Student: This site on the chromate resistance protein of an Acidobacteriota bacterium mixes acidic and basic side chains with greasy patches. How can a minibinder cover those patches while accommodating the charges?

Target: MKKQYLNRSWVTRPRPGIDRVSSAWLIRRFIDPNAKFVFSDDPKRHPDAIPFDMFQAGGFGHRGEDCTFENLRKEFAIRDPKVATLAEIIHDADLADEKFGQGEGLGLDRVLIGWAQQGISDEELLRRGMELIDGLYHSSM

Starting binder: QFFPFNLSDDAYQERFARENEDELLYAFAQVSDPGARRRLRELFRQYRDVLEEAERNAGRASPAERARLEWRGRKLVQRIFYVLAEAEQRAQQ

Co-folded model of the target and the binder:
């Protein structure tokens, strides 16, 4: 099961926000250390890539009331307590439903939106965003 | 379905929803799962509340308050899209 997800390409929609950026961080840190990320509106153009957070596609994504980050965490049984804390933060930032009362994700999501509006490339947006998520992960105080 | 679920831009998704309410309502009408229908009714209500609040506060809201309402509106539309997409995928399985 795990080996099929190693050394893979992973595809998601262009202009990633907080859920897709954090999901990519989770994938690379806990699932596929050599993950390559591809951006497309159509997963069929990348048949060898694993889709995440793509509507009408297989792979991983929102499930019920869970965002993509939460779905990945559950599917791969990631039990790291800091990841569990991130999941609450990402959930509230992505779904805006106040389920966990965690506020810090709003600011991060707005930064990502602002960078996309400045025309920052998807690759650079992901690189910058994963650094933010990594910092947040290590801030577990 | 004619709904462009894989839109790349949350702001574009939100504008599409505002300009194509009939397509959203038609898509909602096709959802048979009671849980999904309940979630959609609540999400549509919340989205309308955000739009009404934005209209009530037009001209006197600070830039930060306007940005927060716009952010919430985008997220609510995105959630509507996710529920619709999941329901369609389940119906096809």
């Amino acid at each position: 099961m795990k080996k099929q997800y190693l050394n893979r390409s992973w595809v998601t929609r262009p202009r990633p926000g907080i859920d897709r950026v954090s999901s990519a961080w989770l994938i690379r840190r806990f699932i596929d250390p050599n993950a390559k990320f591809v951006f497309s509106d159509d997963p069929k153009r990348h048949p060898d890539a694993i889709p995440f957070d793509m509507f009408q596609a297989g792979g991983f994504g929102h499930r019920g009331e869970d965002c993509t980050f939460e779905n990945l965490r559950k599917e791969f049984a990631i039990r790291d307590p800091k990841v569990a804390t991130l999941a609450e933060i990402i959930h509230d930032a992505d779904l805006a439903d106040e389920k966990f009362g965690q506020g810090e994700g709003l600011g991060l999501d707005r930064v990502l939106i602002g960078w996309a509006q400045q025309g920052i490339s998807d690759e650079e947006l992901l690189r910058r965003g994963m650094e933010l998520i990594d910092g947040l992960y290590h801030s577990s105080m | 379905q004619f709904f462009p679920f894989n839109l790349s831009d949350d702001a574009y998704q939100e504008r599409f929803a505002r300009e194509n309410e009939d397509e959203l309502l038609y898509a909602f009408a096709q959802v048979s799962d009671p849980g999904a229908r309940r979630r959609l009714r609540e999400l549509f209500r919340q989205y309308r509340d955000v739009l009404e609040e934005a209209e009530r506060n037009a001209g006197r809201a600070s830039p930060a308050e306007r940005a927060r309402l716009e952010w919430r509106g985008r997220k609510l539309v995105q959630r509507i899209f996710y529920v619709l997409a999941e329901a369609e995928q389940r119906a096809q399985q």

Tutor: All structures and outcomes here are model predictions, not measurements. Initially, the binder's helix 4 supplies most contacts, helped by an N-terminal loop. Each round swaps binder residues in the baseline, the best design so far.

Student: Choose a label for Q13L, K75Q and Y82H together: beneficial, detrimental or neutral.

Tutor: Strongly detrimental, by prediction, with no reliable pose. Binder K75 originally pairs with target D109, Y82 hydrogen-bonds to target R13 and D53, and Q13 only grazes the surface. Lost polar contacts may matter, but no swap is isolated.

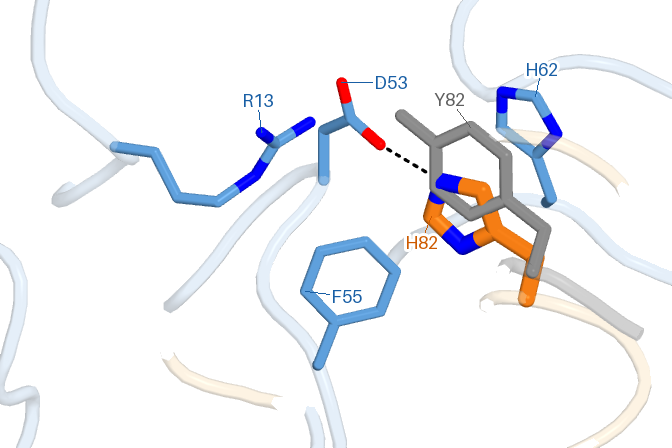
Y82H beside target R13, D53, F55 and H62, with the old side chain gray, the new orange and target residues blue. Throughout, dashed lines are the polar contacts of just the one model drawn; a bond that most other predictions lack is treated as absent in the text.

Student: Tell me if K75R, Y82F and E86Q compromise binding.

Tutor: Yes, predicted binding suffers badly, and the placement is uncertain. Arginine keeps the charge, but phenylalanine lacks the binder's Y82 hydroxyl, and glutamine neutralizes E86 near target R63. Any could contribute.

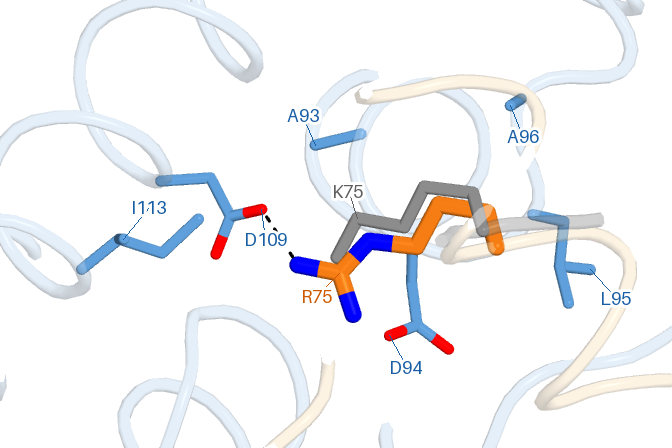
K75R among target D94, A96 and D109.

Student: Briefly: K75E with Q89M, and binding?

Tutor: Predicted to impair it severely, leaving no trustworthy pose. Glutamate would face target D94 and D109, so repulsion is plausible, though methionine also replaces the binder's Q89 against target Q56.

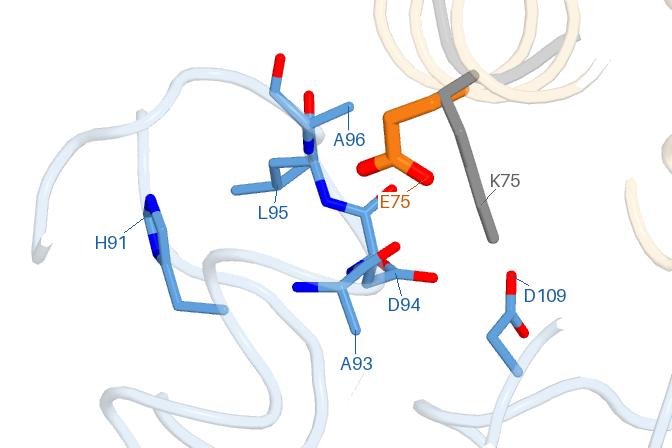
K75E, overlaid on the earlier pose, near target D94 and D109.

Student: Say whether N6D with S8A raises binding.

Tutor: It doesn't; predicted binding is about flat, so the baseline stays. Binder residue 6 loses its hydrogen bond to target D41's backbone, while residue 8 trades contact with target P14 for a backbone hydrogen bond to R13. These changes may offset each other.

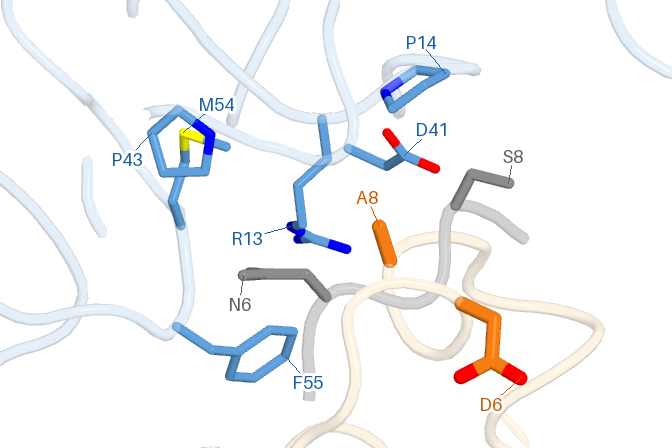
N6D and S8A near target R13, P14 and D41.

Student: Summarise the consequence of W71M, Q78K and F81R.

Tutor: Reduced binding is predicted, and the pose shifts. Methionine leaves the tryptophan's patch on target A93, A96 and L106 for D109, R110 and I113. Binder K78 gains salt bridges to target D19, D53 and D94 but approaches positive R13, while R81 still touches target F55. Those bridges apparently cannot compensate.

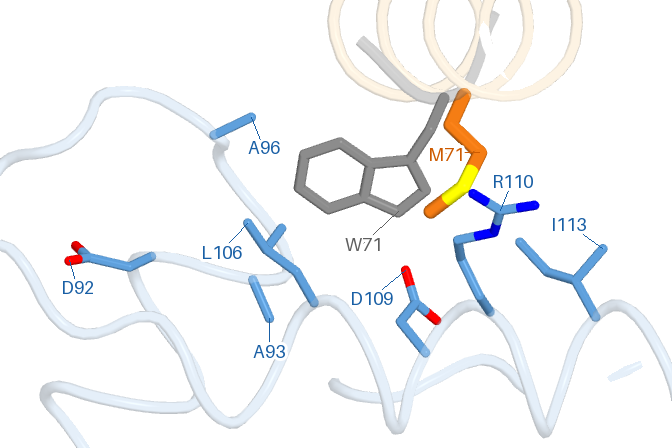
W71M amid target A93, A96, L106, D109, R110 and I113.

Student: Would you expect R79H, F81V and Y82I to loosen the hold?

Tutor: Yes, greatly; no dependable pose emerges. Binder R79 normally hydrogen-bonds to target L95's backbone, while F81 and Y82 cover target F55. Shorter side chains may fail to reach these partners.

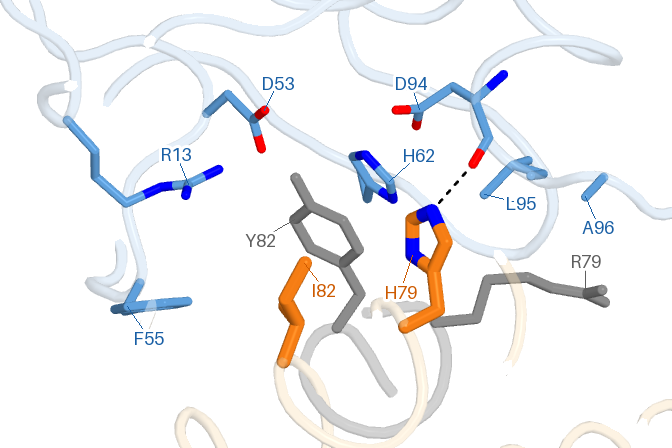
R79H and Y82I with target F55, H62 and L95.

Student: Which label fits K75R with Y82H?

Tutor: Beneficial, by prediction, and this becomes the baseline. Arginine's broad charged group bridges target D94 as well as D109. Histidine gives up tyrosine's bonds to target R13 and D53, but hydrogen-bonds to H62 and still rests against F55. Both swaps appeared in losing combinations, so their company matters.

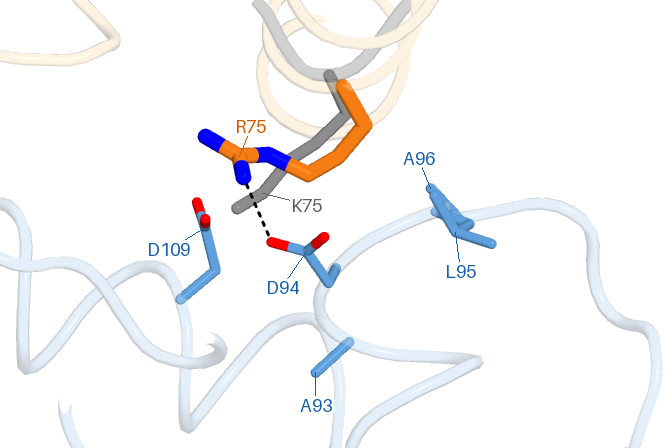
K75R beside target D94, L95, A96 and D109.

Student: Do F3L, N57L and R68Y compromise binding?

Tutor: Yes, heavily in the prediction, and the binder sits differently. Its residue 68 moves from grazing target L106 to touching F55 and bonding to H62's backbone. Binder L57 now brushes target Q56, and residue 3 still has no steady partner. New contacts in another pose need not mean progress.

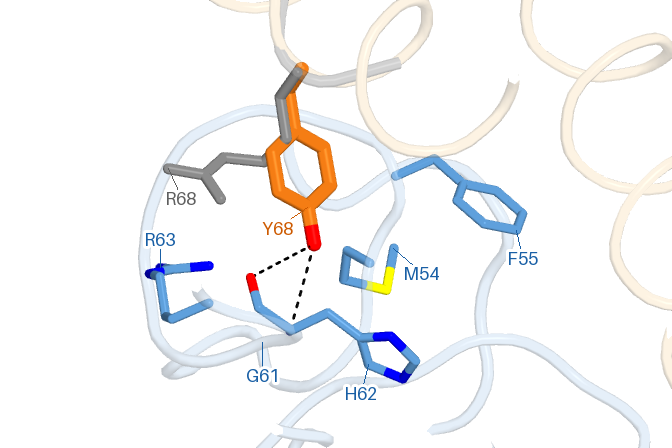
R68Y near target F55 and H62, with the old binder overlaid on the new pose.

Student: Briefly: F3L, Y12E and Q89E?

Tutor: Predicted to impair binding sharply. Binder E12 gains a salt bridge to target R15, and residue 89 stays against Q56, while contacts with target D41, G105 and R110 slip elsewhere. Residue 3 remains unengaged, so the contacts hardly explain so large a drop.

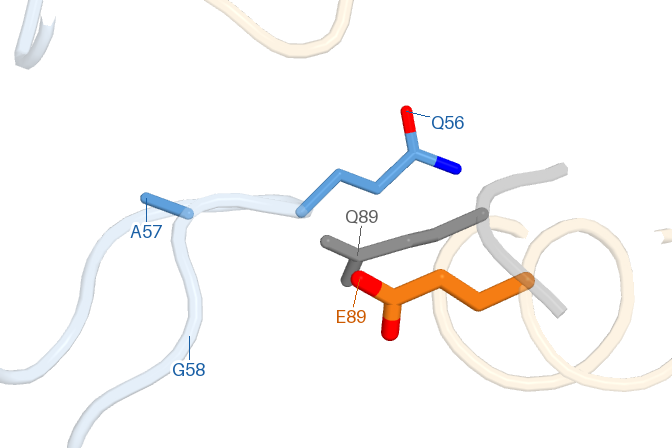
Q89E beside target Q56, A57 and G58.

Student: Does combining Y12E, R75G and Q89E raise binding?

Tutor: It does in the prediction, giving a new baseline. Glycine surrenders arginine's bridges to target D94 and D109, so those are dispensable here. Binder E89 hydrogen-bonds to target Q56's backbone, E12 has no steady partner, and the binder's loop gains backbone bonds to target R13 and R20. The previous round shares both glutamates, so the difference lies in keeping F3, introducing G75, or both.

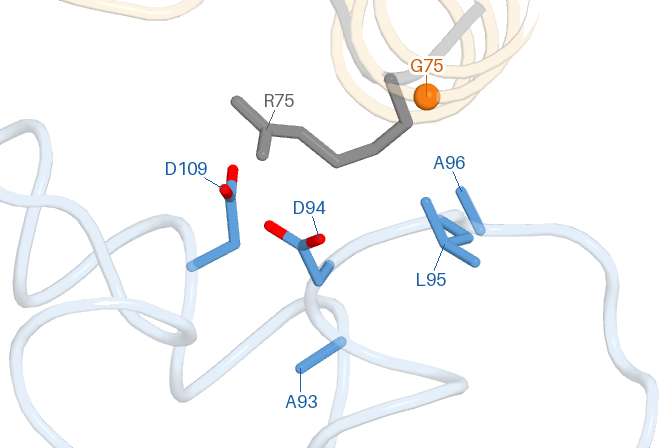
R75G opposite target D94, L95, A96 and D109.

Student: What is the consequence of F5L with G75K?

Tutor: Reduced binding, as modelled. Lysine restores the bridge to target D109, but leucine only skims target F55, where phenylalanine lay against F55 and Q56. Binder R39 also loses its bridge to target E65. The restored charge pair seems insufficient to cover the losses.

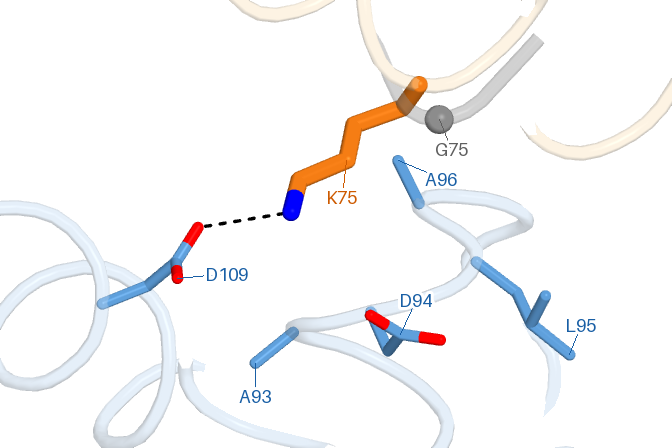
G75K near target D94, A96 and D109.

Student: Would R39Y, R74L and E89K loosen the hold?

Tutor: Yes, the predicted loss is large, with no credible pose. The binder's arginines pair with target E65 and D109, and neither replacement is charged. Lysine also reverses the binder's charge beside target Q56. Electrostatic mismatch is a reasonable guess.

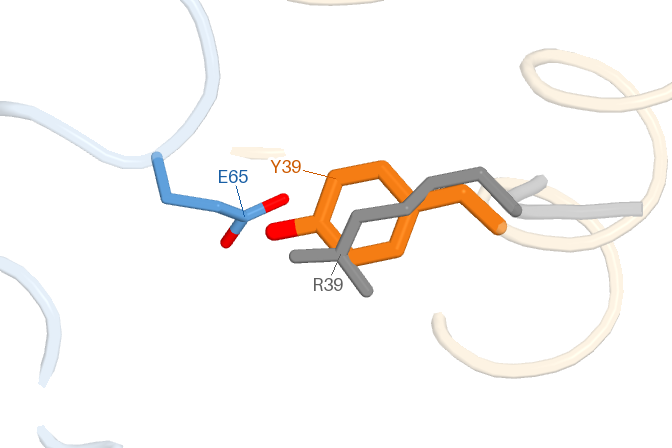
R39Y, overlaid on the earlier pose, near target E65.

Student: How would you label N6G, W71Y and E89R?

Tutor: Strongly detrimental, by prediction. Tyrosine hydrogen-bonds to target D109 but abandons the tryptophan's contacts with A93, A96 and G105. Binder R89 bonds to target F55's backbone but approaches positive R63, and glycine drops N6's contacts with target R13 and F55. Poorer coverage and repulsion may both contribute.

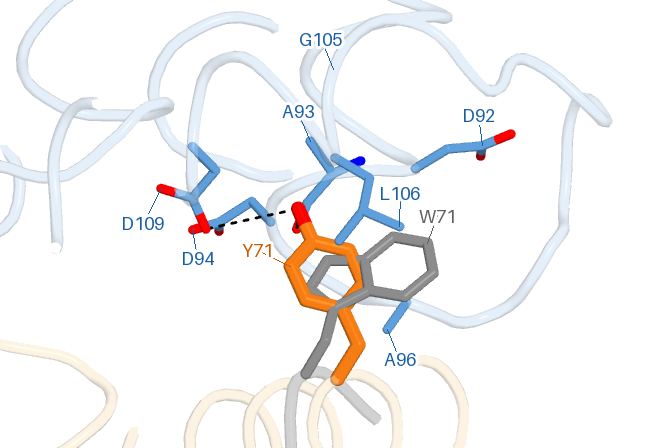
W71Y among target A93, A96, G105, L106 and D109.

Student: Tell me if N6G, S8G and H82T compromise binding.

Tutor: They don't; they strengthen predicted binding and become the baseline. Threonine keeps contact with target H62, though not histidine's hydrogen bond or its contact with F55. Binder G6 makes little contact, and G8's backbone bonds to target R13 instead of R20. Binder F3 replaces F5 against target F55, and D10 pairs with target R13. Glycine's flexibility may let the loop resettle, but credit is shared.

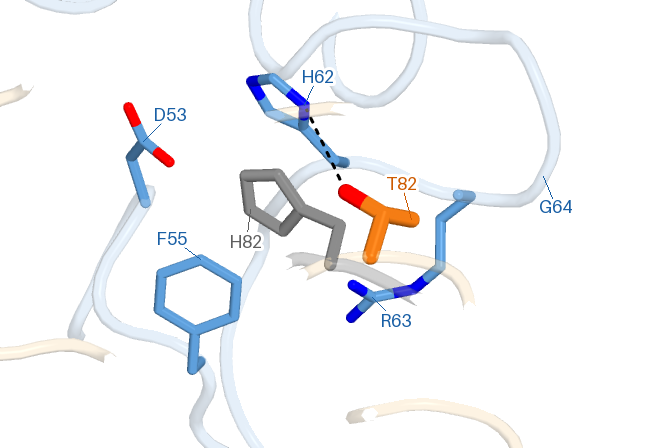
H82T beside target F55 and H62.

Student: Briefly: A67V with T82H?

Tutor: Predicted to impair binding. Histidine regains target F55, and valine touches target R110 as alanine does. However, binder R68 loses target L106, and W71 loses target G105 and D109. Added bulk may nudge the helix, though either swap could be responsible.

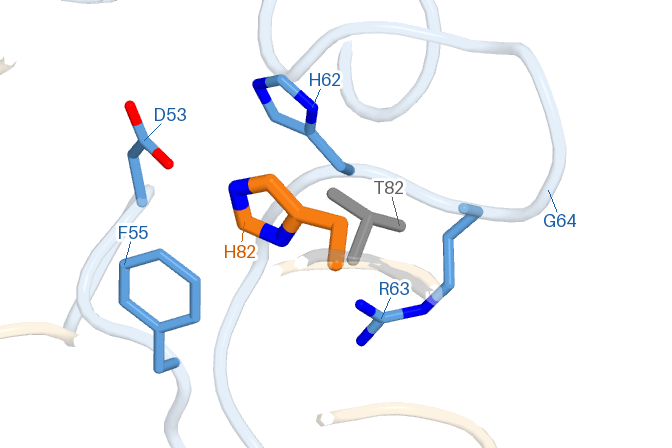
T82H near target F55 and H62.

Student: Say whether D10E, E12D and E86I raise binding.

Tutor: They don't; predicted binding falls steeply, and the pose is unresolved. Binder D10 and E12 pair with target R13 and R15, and these swaps preserve charge but alter reach. Isoleucine cannot reproduce the binder's E86 side-chain hydrogen bond to target G64's backbone. Either kind of disruption could matter.

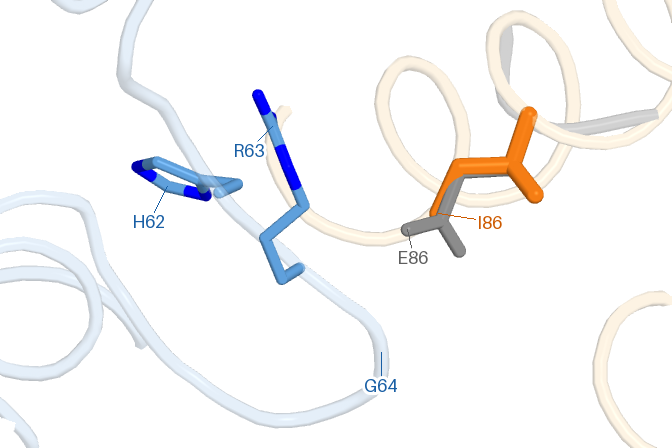
E86I, overlaid on the earlier pose, near target H62, R63 and G64.

Student: Which design comes out best, and what does this target want?

Tutor: The baseline carrying N6G, S8G, Y12E, K75G, Y82T and Q89E is predicted to bind far better than the start, with a confidently modelled interface.

Final binder: QFFPFGLGDDAEQERFARENEDELLYAFAQVSDPGARRRLRELFRQYRDVLEEAERNAGRASPAERARLEWRGRGLVQRIFTVLAEAEERAQQ

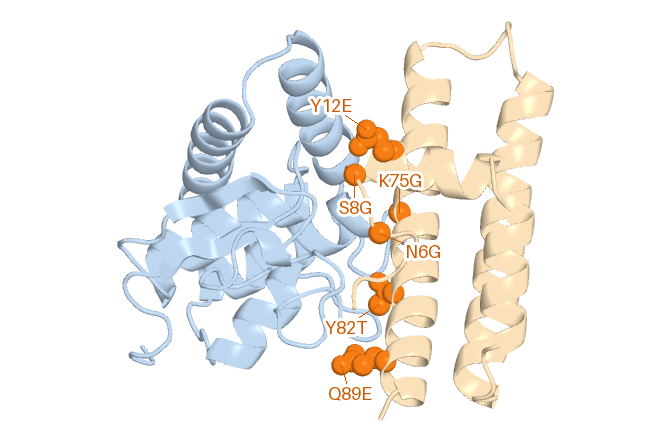
The final complex, with the target pale blue, the binder pale orange and changed side chains as orange spheres.

Tutor: The predictions favor a broad aromatic, binder W71, across target A93, A96, G105 and L106. Target F55 suits nonpolar cover from binder F3, F81 and A85, while binder R79 lies against target L95 and D97.

They also favor matching local charges: binder D9 and E12 with target R15, D10 with target R13, and binder R39 and R74 with target E65 and D109. Binder E86 rests on target R63 and bonds to G64's backbone. Binder positions 6, 8, 75 and 82 can be small.

The predictions discourage replacing W71, stripping those arginines, or putting an acid at 75 or a base at 89. Every round combines swaps, so each of these preferences remains an inference.